# Mutating a minibinder against the copper chaperone CopZ

The target was the copper chaperone CopZ from Pedobacter cryoconitis.

Target sequence: MKMLGLEISNLKDGYCISTVTLSVLNTPGAYLIAVLPGIMVISYEPLLTSVEKIMRAVTRLGYKIKKIVQ

Starting binder sequence: RRKLLIRMLKRLIRKYEELLEEAEELEEEAEEEEDEEMVEEIRSIKNIVRIAIRILRSMESSGSSISASGLAKGLRAYIRIHAHYRRIARALRA

Modelled complex:
């Protein structure tokens, strides 16, 4: 299990947060640890998924990732 | 009360700072054991904790978003990040 932080633009209301959360959770091997203002903290199993797949779960919804924290 | 919320925010920031200090010590242990994978995992936790501290300090200095709700979210994030850290620490020391 590894930890990943994603700084995401425009992630300010509960609907947007819920939508992104569901997309990340649909990624096998990814788990939501926490949400802070502007950052999503994710735990993942490198054998099941990757940073790139988790990023795609966010970007295909139209959200921009400002920064990756590892 | 605003004074209480500020005190709680400062205490939460201190908890994150203590976690950062613990992670620095654990990183040294992992380096001495030449466990490069564990060093990378610990560094990721340190980087995330530094960002969390930056966010919380921004809330403190601006005064604009100090709320019980924001504090609760910060504390919940601390508890979960710390639990993840403890799993890594146990794995290193096993």
């Amino acid at each position: 299990m590894k930890m990943l932080g994603l700084e995401i633009s425009n992630l300010k209301d509960g609907y947007c947060i819920s939508t992104v959360t569901l997309s990340v959770l649909n990624t096998p091997g990814a788990y939501l640890i926490a949400v802070l203002p502007g950052i999503m903290v994710i735990s993942y199993e490198p054998l099941l998924t990757s940073v790139e797949k988790i990023m795609r779960a966010v970007t295909r919804l139209g959200y921009k990732i400002k920064k990756i924290v590892q | 009360r605003r004074k209480l919320l500020i005190r709680m925010l400062k205490r939460l920031i201190r908890k994150y700072e203590e976690l950062l200090e613990e992670a620095e010590e654990l990183e040294e242990e992992a380096e001495e054991e030449e466990d490069e994978e564990m060093v990378e995992e610990i560094r990721s936790i340190k980087n995330i904790v530094r960002i969390a501290i930056r966010i919380l300090r921004s809330m403190e200095s601006s005064g604009s978003s100090i709320s019980a709700s924001g504090l609760a979210k910060g504390l919940r994030a601390y508890i979960r990040i710390h639990a993840h850290y403890r799993r890594i620490a146990r794995a290193l020391r096993a």

All structures and changes in binding were computed, and none was confirmed by experiment.

1. The first trial made I51L in the binder's second helix, where isoleucine lay against target I39 and V69. Neither the variant nor the starting design was predicted to be the better binder, so the start remained the running best. Leucine met the same two residues, suggesting that this hydrophobic patch was indifferent to where the side chain branched.

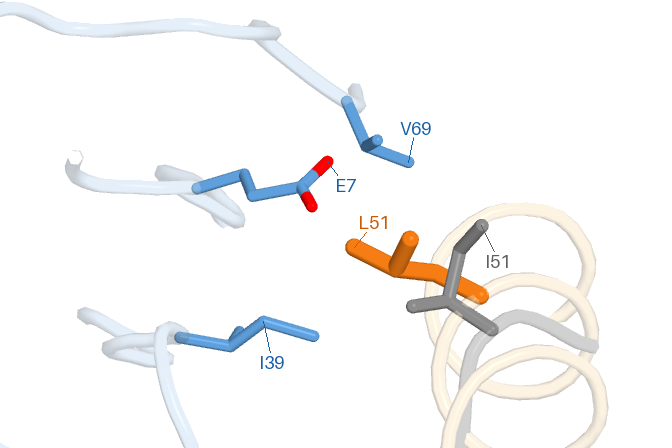
I51L near target E7, I39 and V69, with the old side chain gray, the new one orange and target residues blue. Dashes in these pictures mark polar contacts in a single prediction; the discussion ignores those that don't recur across predictions.

2. A52V enlarged the next residue of helix 2, an alanine that only grazed target L36. With valine in the sequence, predicted affinity was higher, and the mutation was kept. V52 rested properly against that leucine, and the added hydrophobic burial probably outweighed two lost contacts, binder I45 with target M3 and binder A77 with target L36.

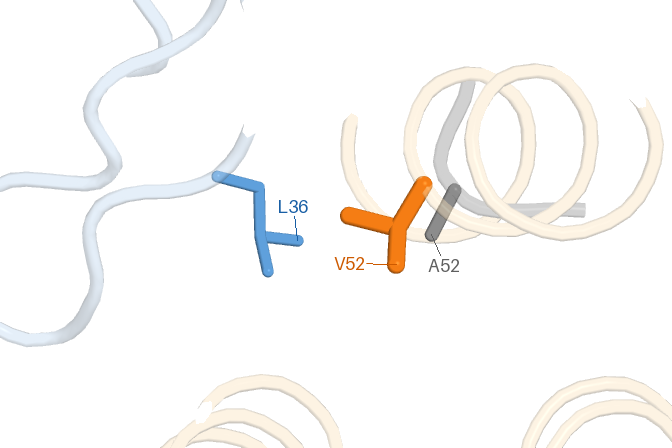
A52V beside target L36.

3. K10R changed a helix 1 lysine that had no consistent contact with the target. Computed affinity showed no real departure from the running best, and lysine stayed. Arginine did not engage the target either, as one would expect of a swap that conserved charge away from the interface.

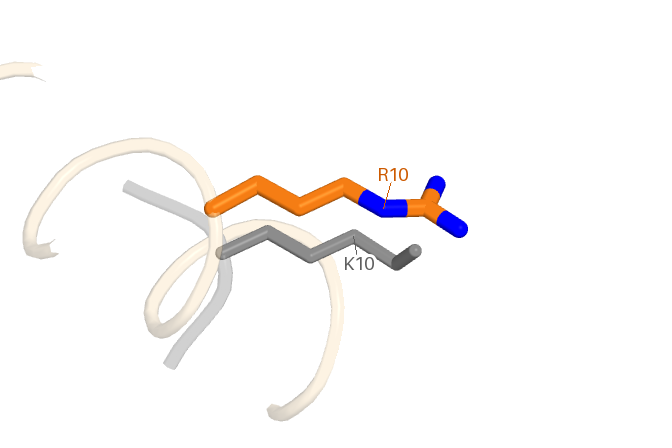
K10R, with no target residue near enough to draw.

4. V52Y put an aromatic ring in place of the valine resting on target L36. The mutation was predicted to loosen binding greatly and was dropped. The variant could not be placed reliably on the target, so its contacts were unknown. Most likely, a space that suited valine better than alanine was too small for tyrosine.

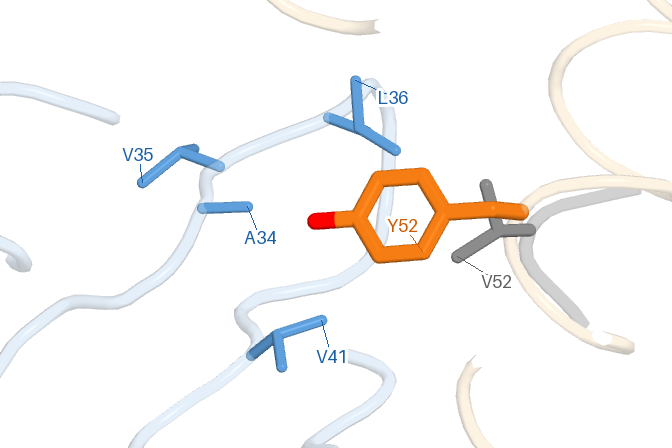
V52Y overlaid on the earlier design's pose, with target A34, V35, L36 and V41.

5. I81L+R87N altered helix 3, where I81 leaned on target M3 and R87 just brushed target M1. Of the two designs, the running best was the better predicted binder, and it was retained. No dependable model of the complex emerged. Leucine may have fitted the methionine less well, or losing the arginine may have mattered, but the trial could not separate these effects.

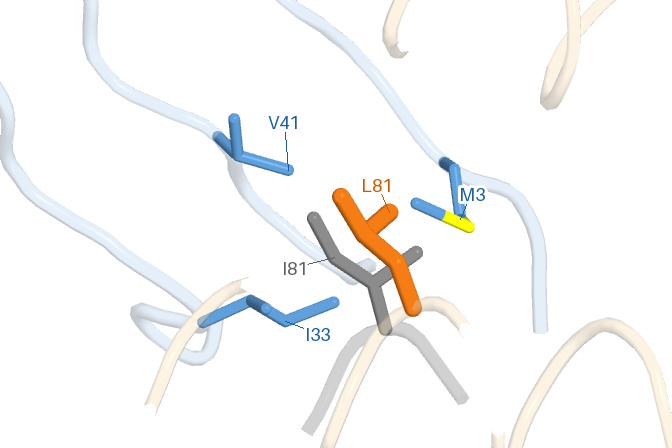
I81L with target M3, I33 and V41.

6. I51Y replaced the helix 2 isoleucine that touched target I39 and V69. Modelled affinity rose once tyrosine was present, and the variant became the running best. Y51 kept both contacts while lying against target E7 and hydrogen bonding to it, and binder A77 regained target L36. Tyrosine apparently offered what neither isoleucine nor leucine could: a ring for the hydrophobic patch and a hydroxyl for the acid beside it.

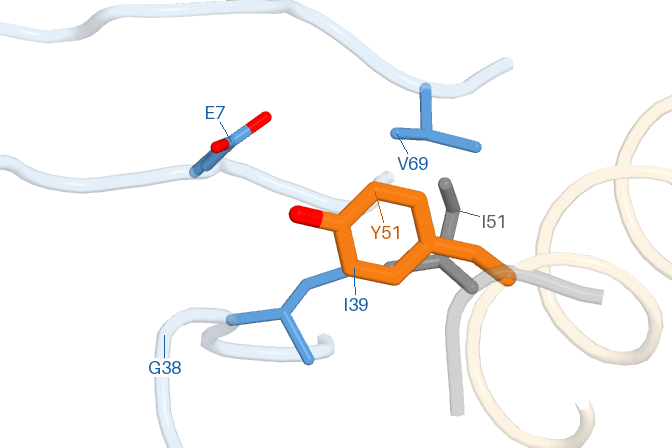
I51Y with target E7, G38, I39 and V69.

7. E41K+I48T changed two helix 2 residues: E41 skimmed target M1 and K2, while I48 sat among target M3, L4, V41 and V69. The prediction was a steep decline in affinity, and neither mutation was kept. The binding geometry was left uncertain. Lysine could have repelled target K2, and threonine put a smaller, polar group at a hydrophobic site, so either might have contributed.

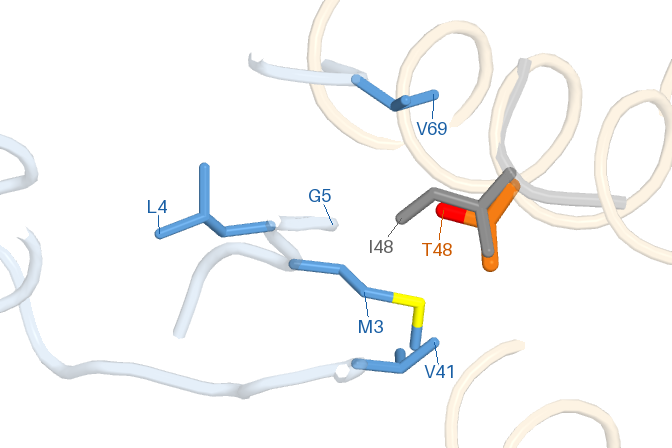
I48T overlaid on the earlier design's pose, with target M3, L4, G5, V41 and V69.

8. G70V added a side chain to a helix 3 glycine that made no lasting target contact. Built into the running best, it left predicted binding about the same and was not adopted. Binder V70 and M59 both came to rest on target P37. Those contacts brought no evident benefit, perhaps because they buried little of this loop residue.

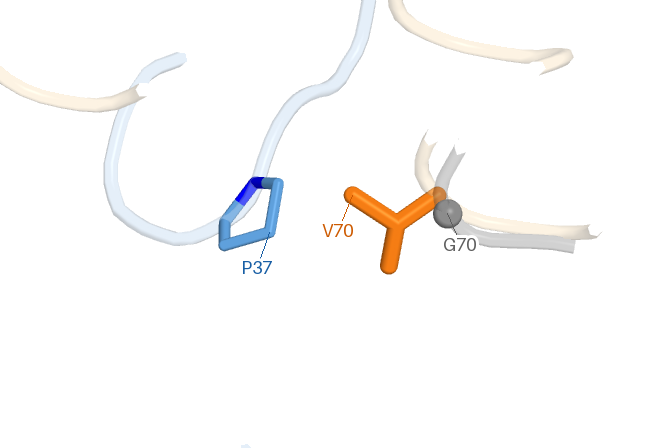
G70V beside target P37.

9. S44T+H84F changed a helix 2 serine that touched target Q70 and a helix 3 histidine that lay on target M1 and M3. The variant was predicted to bind better than the running best and replaced it. T44 reached target M3 as well as Q70, and F84 spread across target M1, K2, M3, I33 and S43. An extra methyl group and a less polar ring plausibly buried the region around M3 more fully, though neither mutation was tested alone.

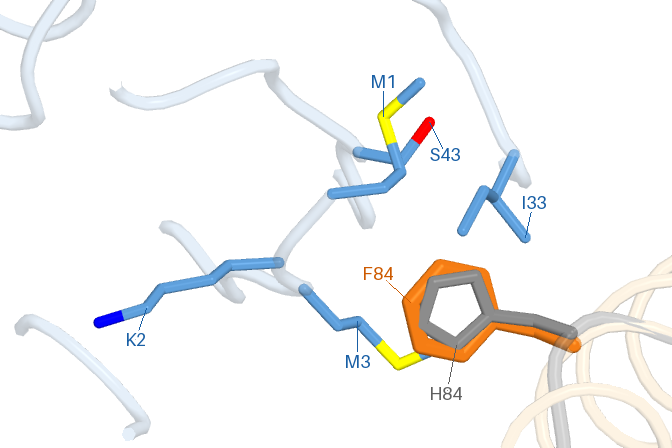
H84F with target M1, K2, M3, I33 and S43.

10. I48T was next made by itself, at the isoleucine spanning target M3, L4, G5, V41 and V69. With threonine there, computed affinity was far lower, so isoleucine stayed. T48 held only target M3 and V41, and binder R80 lost a hydrogen bond to the backbone of target L32. These strands seemed to need a larger, fully nonpolar side chain. This mutation could have accounted for the decline in trial 7, leaving the effect of E41K unknown.

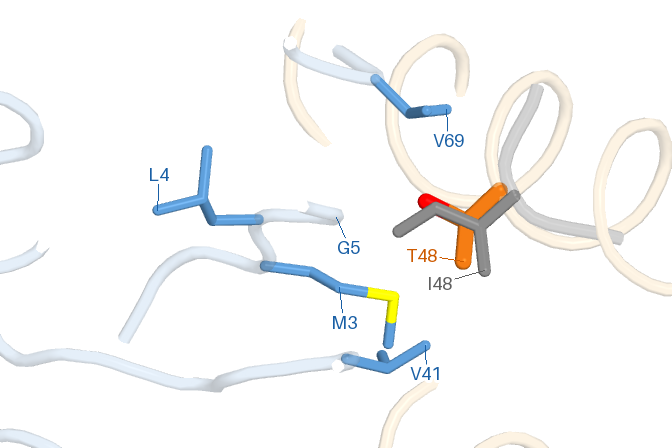
I48T with target M3, L4, G5, V41 and V69.

11. G70V+K73L combined two helix 3 mutations, at a glycine with no regular target partner and a lysine at the edge of target L36. Predicted affinity was essentially level with the running best, which stood. V70 only grazed target P37, and L73 made glancing contact with target V35 and L36. Presumably neither came close enough for its added hydrophobic surface to count.

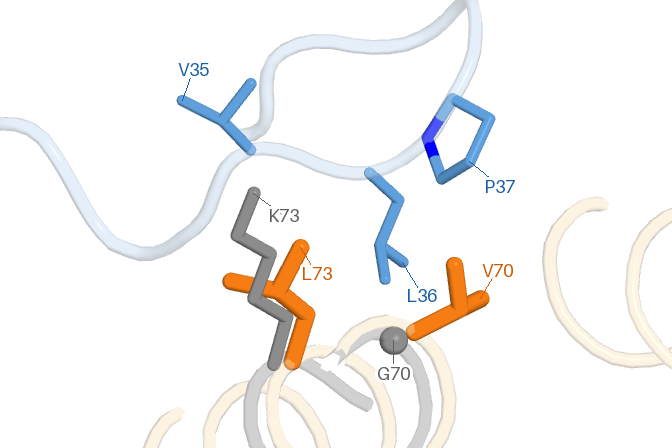
G70V+K73L with target V35, L36 and P37.

12. I48L+A77Y reshaped the helix 2 residue covering target M3, L4, G5, V41 and V69, and enlarged the helix 3 alanine against target L36. Together the mutations sharply weakened modelled binding and were discarded. There was no trustworthy arrangement of the complex to inspect. Tyrosine may have crowded target L36, as suspected at binder position 52, or leucine may have fitted the strands poorly.

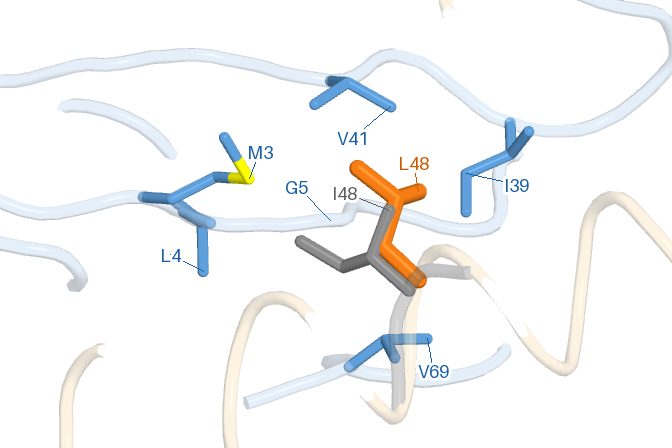
I48L overlaid on the earlier design's pose, with target M3, L4, G5, I39, V41 and V69.

13. R80V removed a helix 3 arginine that hydrogen bonded to the backbone of target L32 and I33 and also lay against I33. Between the two designs, the prediction favored the running best, so arginine remained. Valine still touched I33 but made neither hydrogen bond, the likely cost of a side chain with no polar group. Binder I48 also lost target G5, and binder A77 lost target L36.

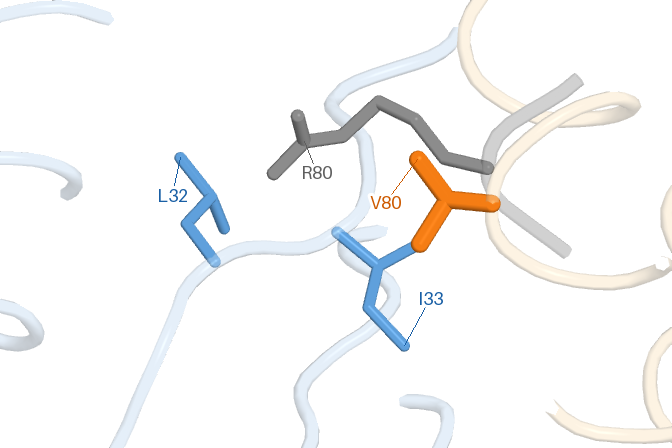
R80V with target L32 and I33.

14. V52H+I81L changed the helix 2 valine on target L36 and the helix 3 isoleucine, by then only lightly touching target M3 and I33. With both in place, expected affinity was much lower, and the pair was rejected. The variant had no convincing position on the target. A bulky, polar histidine could have suited position 52 as poorly as tyrosine did, but I81L had also been part of an earlier decline, so the blame could not be assigned.

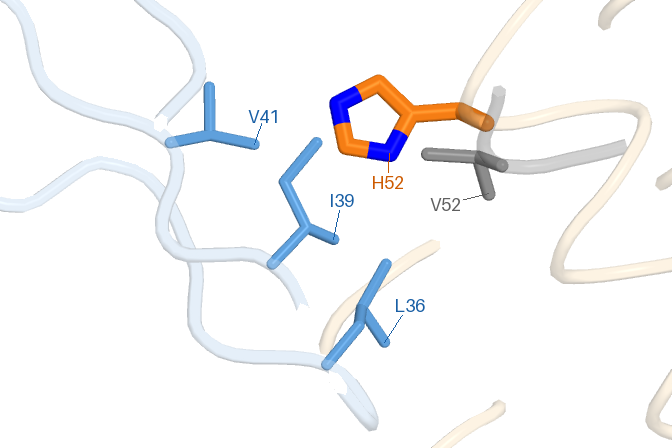
V52H overlaid on the earlier design's pose, with target L36, I39 and V41.

15. R80N substituted a short, neutral amide for the arginine bonded to the backbone of target L32 and I33. Computed affinity did not move appreciably, and the running best was unchanged. Asparagine lost the bond to L32 but kept both the hydrogen bond and the packing at I33. Set beside the valine result, this suggested that the I33 backbone bond mattered more than arginine's charge or length.

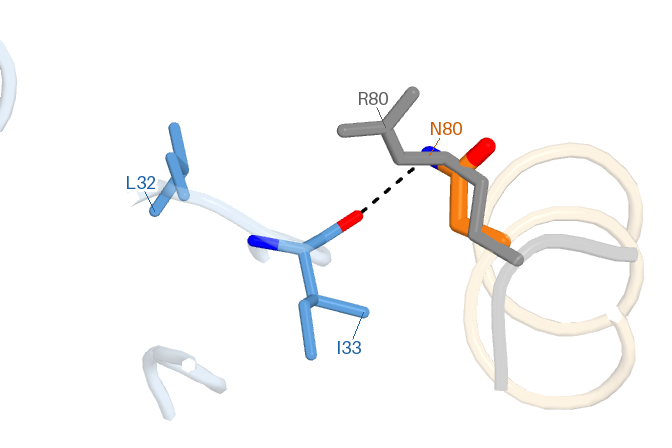
R80N with target L32 and I33.

16. E41D+G70V shortened the helix 2 glutamate that skimmed target M1 and K2, and again replaced the helix 3 glycine that lacked a stable contact. The pair was predicted to tighten binding and was carried forward. D41 formed a salt bridge with target K2 and V70 settled on target P37, although binder A77 lost target L36 and binder R80 lost its bond to target L32. Since G70V had made little difference before, the salt bridge was the likelier cause, but E41D was never tested alone.

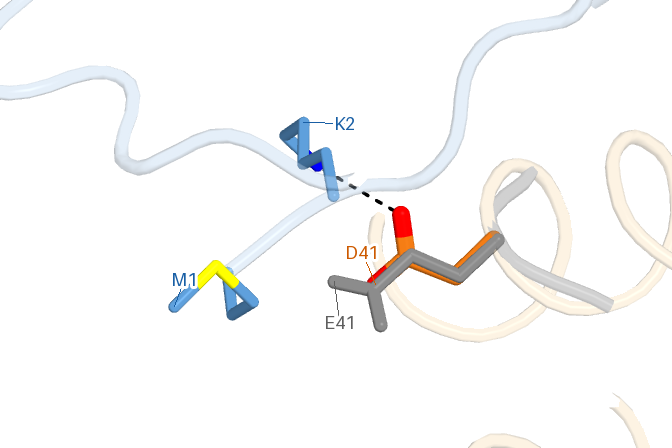
E41D with target M1 and K2.

The best design overall carried E41D+S44T+I51Y+A52V+G70V+H84F. It was predicted to bind far better than the start, with moderate confidence in the modelled interface.

Final binder sequence: RRKLLIRMLKRLIRKYEELLEEAEELEEEAEEEEDEEMVEDIRTIKNIVRYVIRILRSMESSGSSISASVLAKGLRAYIRIHAFYRRIARALRA

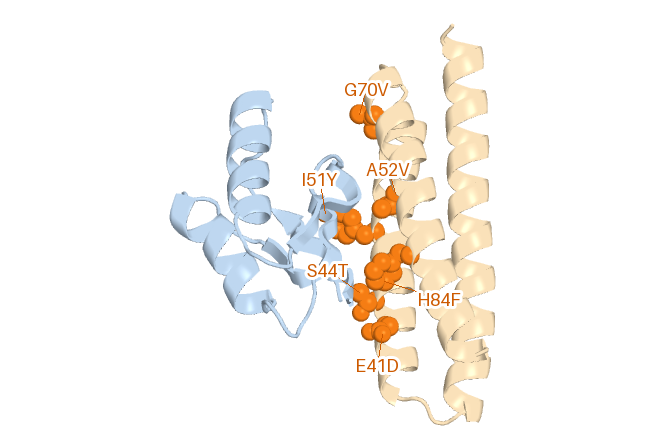
The final complex, with the target pale blue, the binder pale orange and side chains that differ from the start as orange spheres.

For this target, the predictions favored close hydrophobic packing from binder helices 2 and 3. Isoleucine at binder position 48 appeared central, covering target M3, L4, G5, V41 and V69. Valine at 52 suited target L36, while threonine at 44 and phenylalanine at 84, favored as a pair, joined binder I81 around target M3. Binder I55 and V70 met target P37, though V70 brought no gain by itself.

Around that core, the favored side chains had specific polar partners: tyrosine at 51 for target E7, probably aspartate at 41 alongside binder E37 for target K2, and arginine or asparagine at 80 for the backbone of target I33. Binder N47 also hydrogen bonded to the backbone of target Q70. The predictions argued against a small polar residue at 48, a bulky ring at 52, and a side chain unable to hydrogen bond at 80. Leucine at 48 or 81 and tyrosine at 77 remained suspect, having appeared only in unfavorable pairs.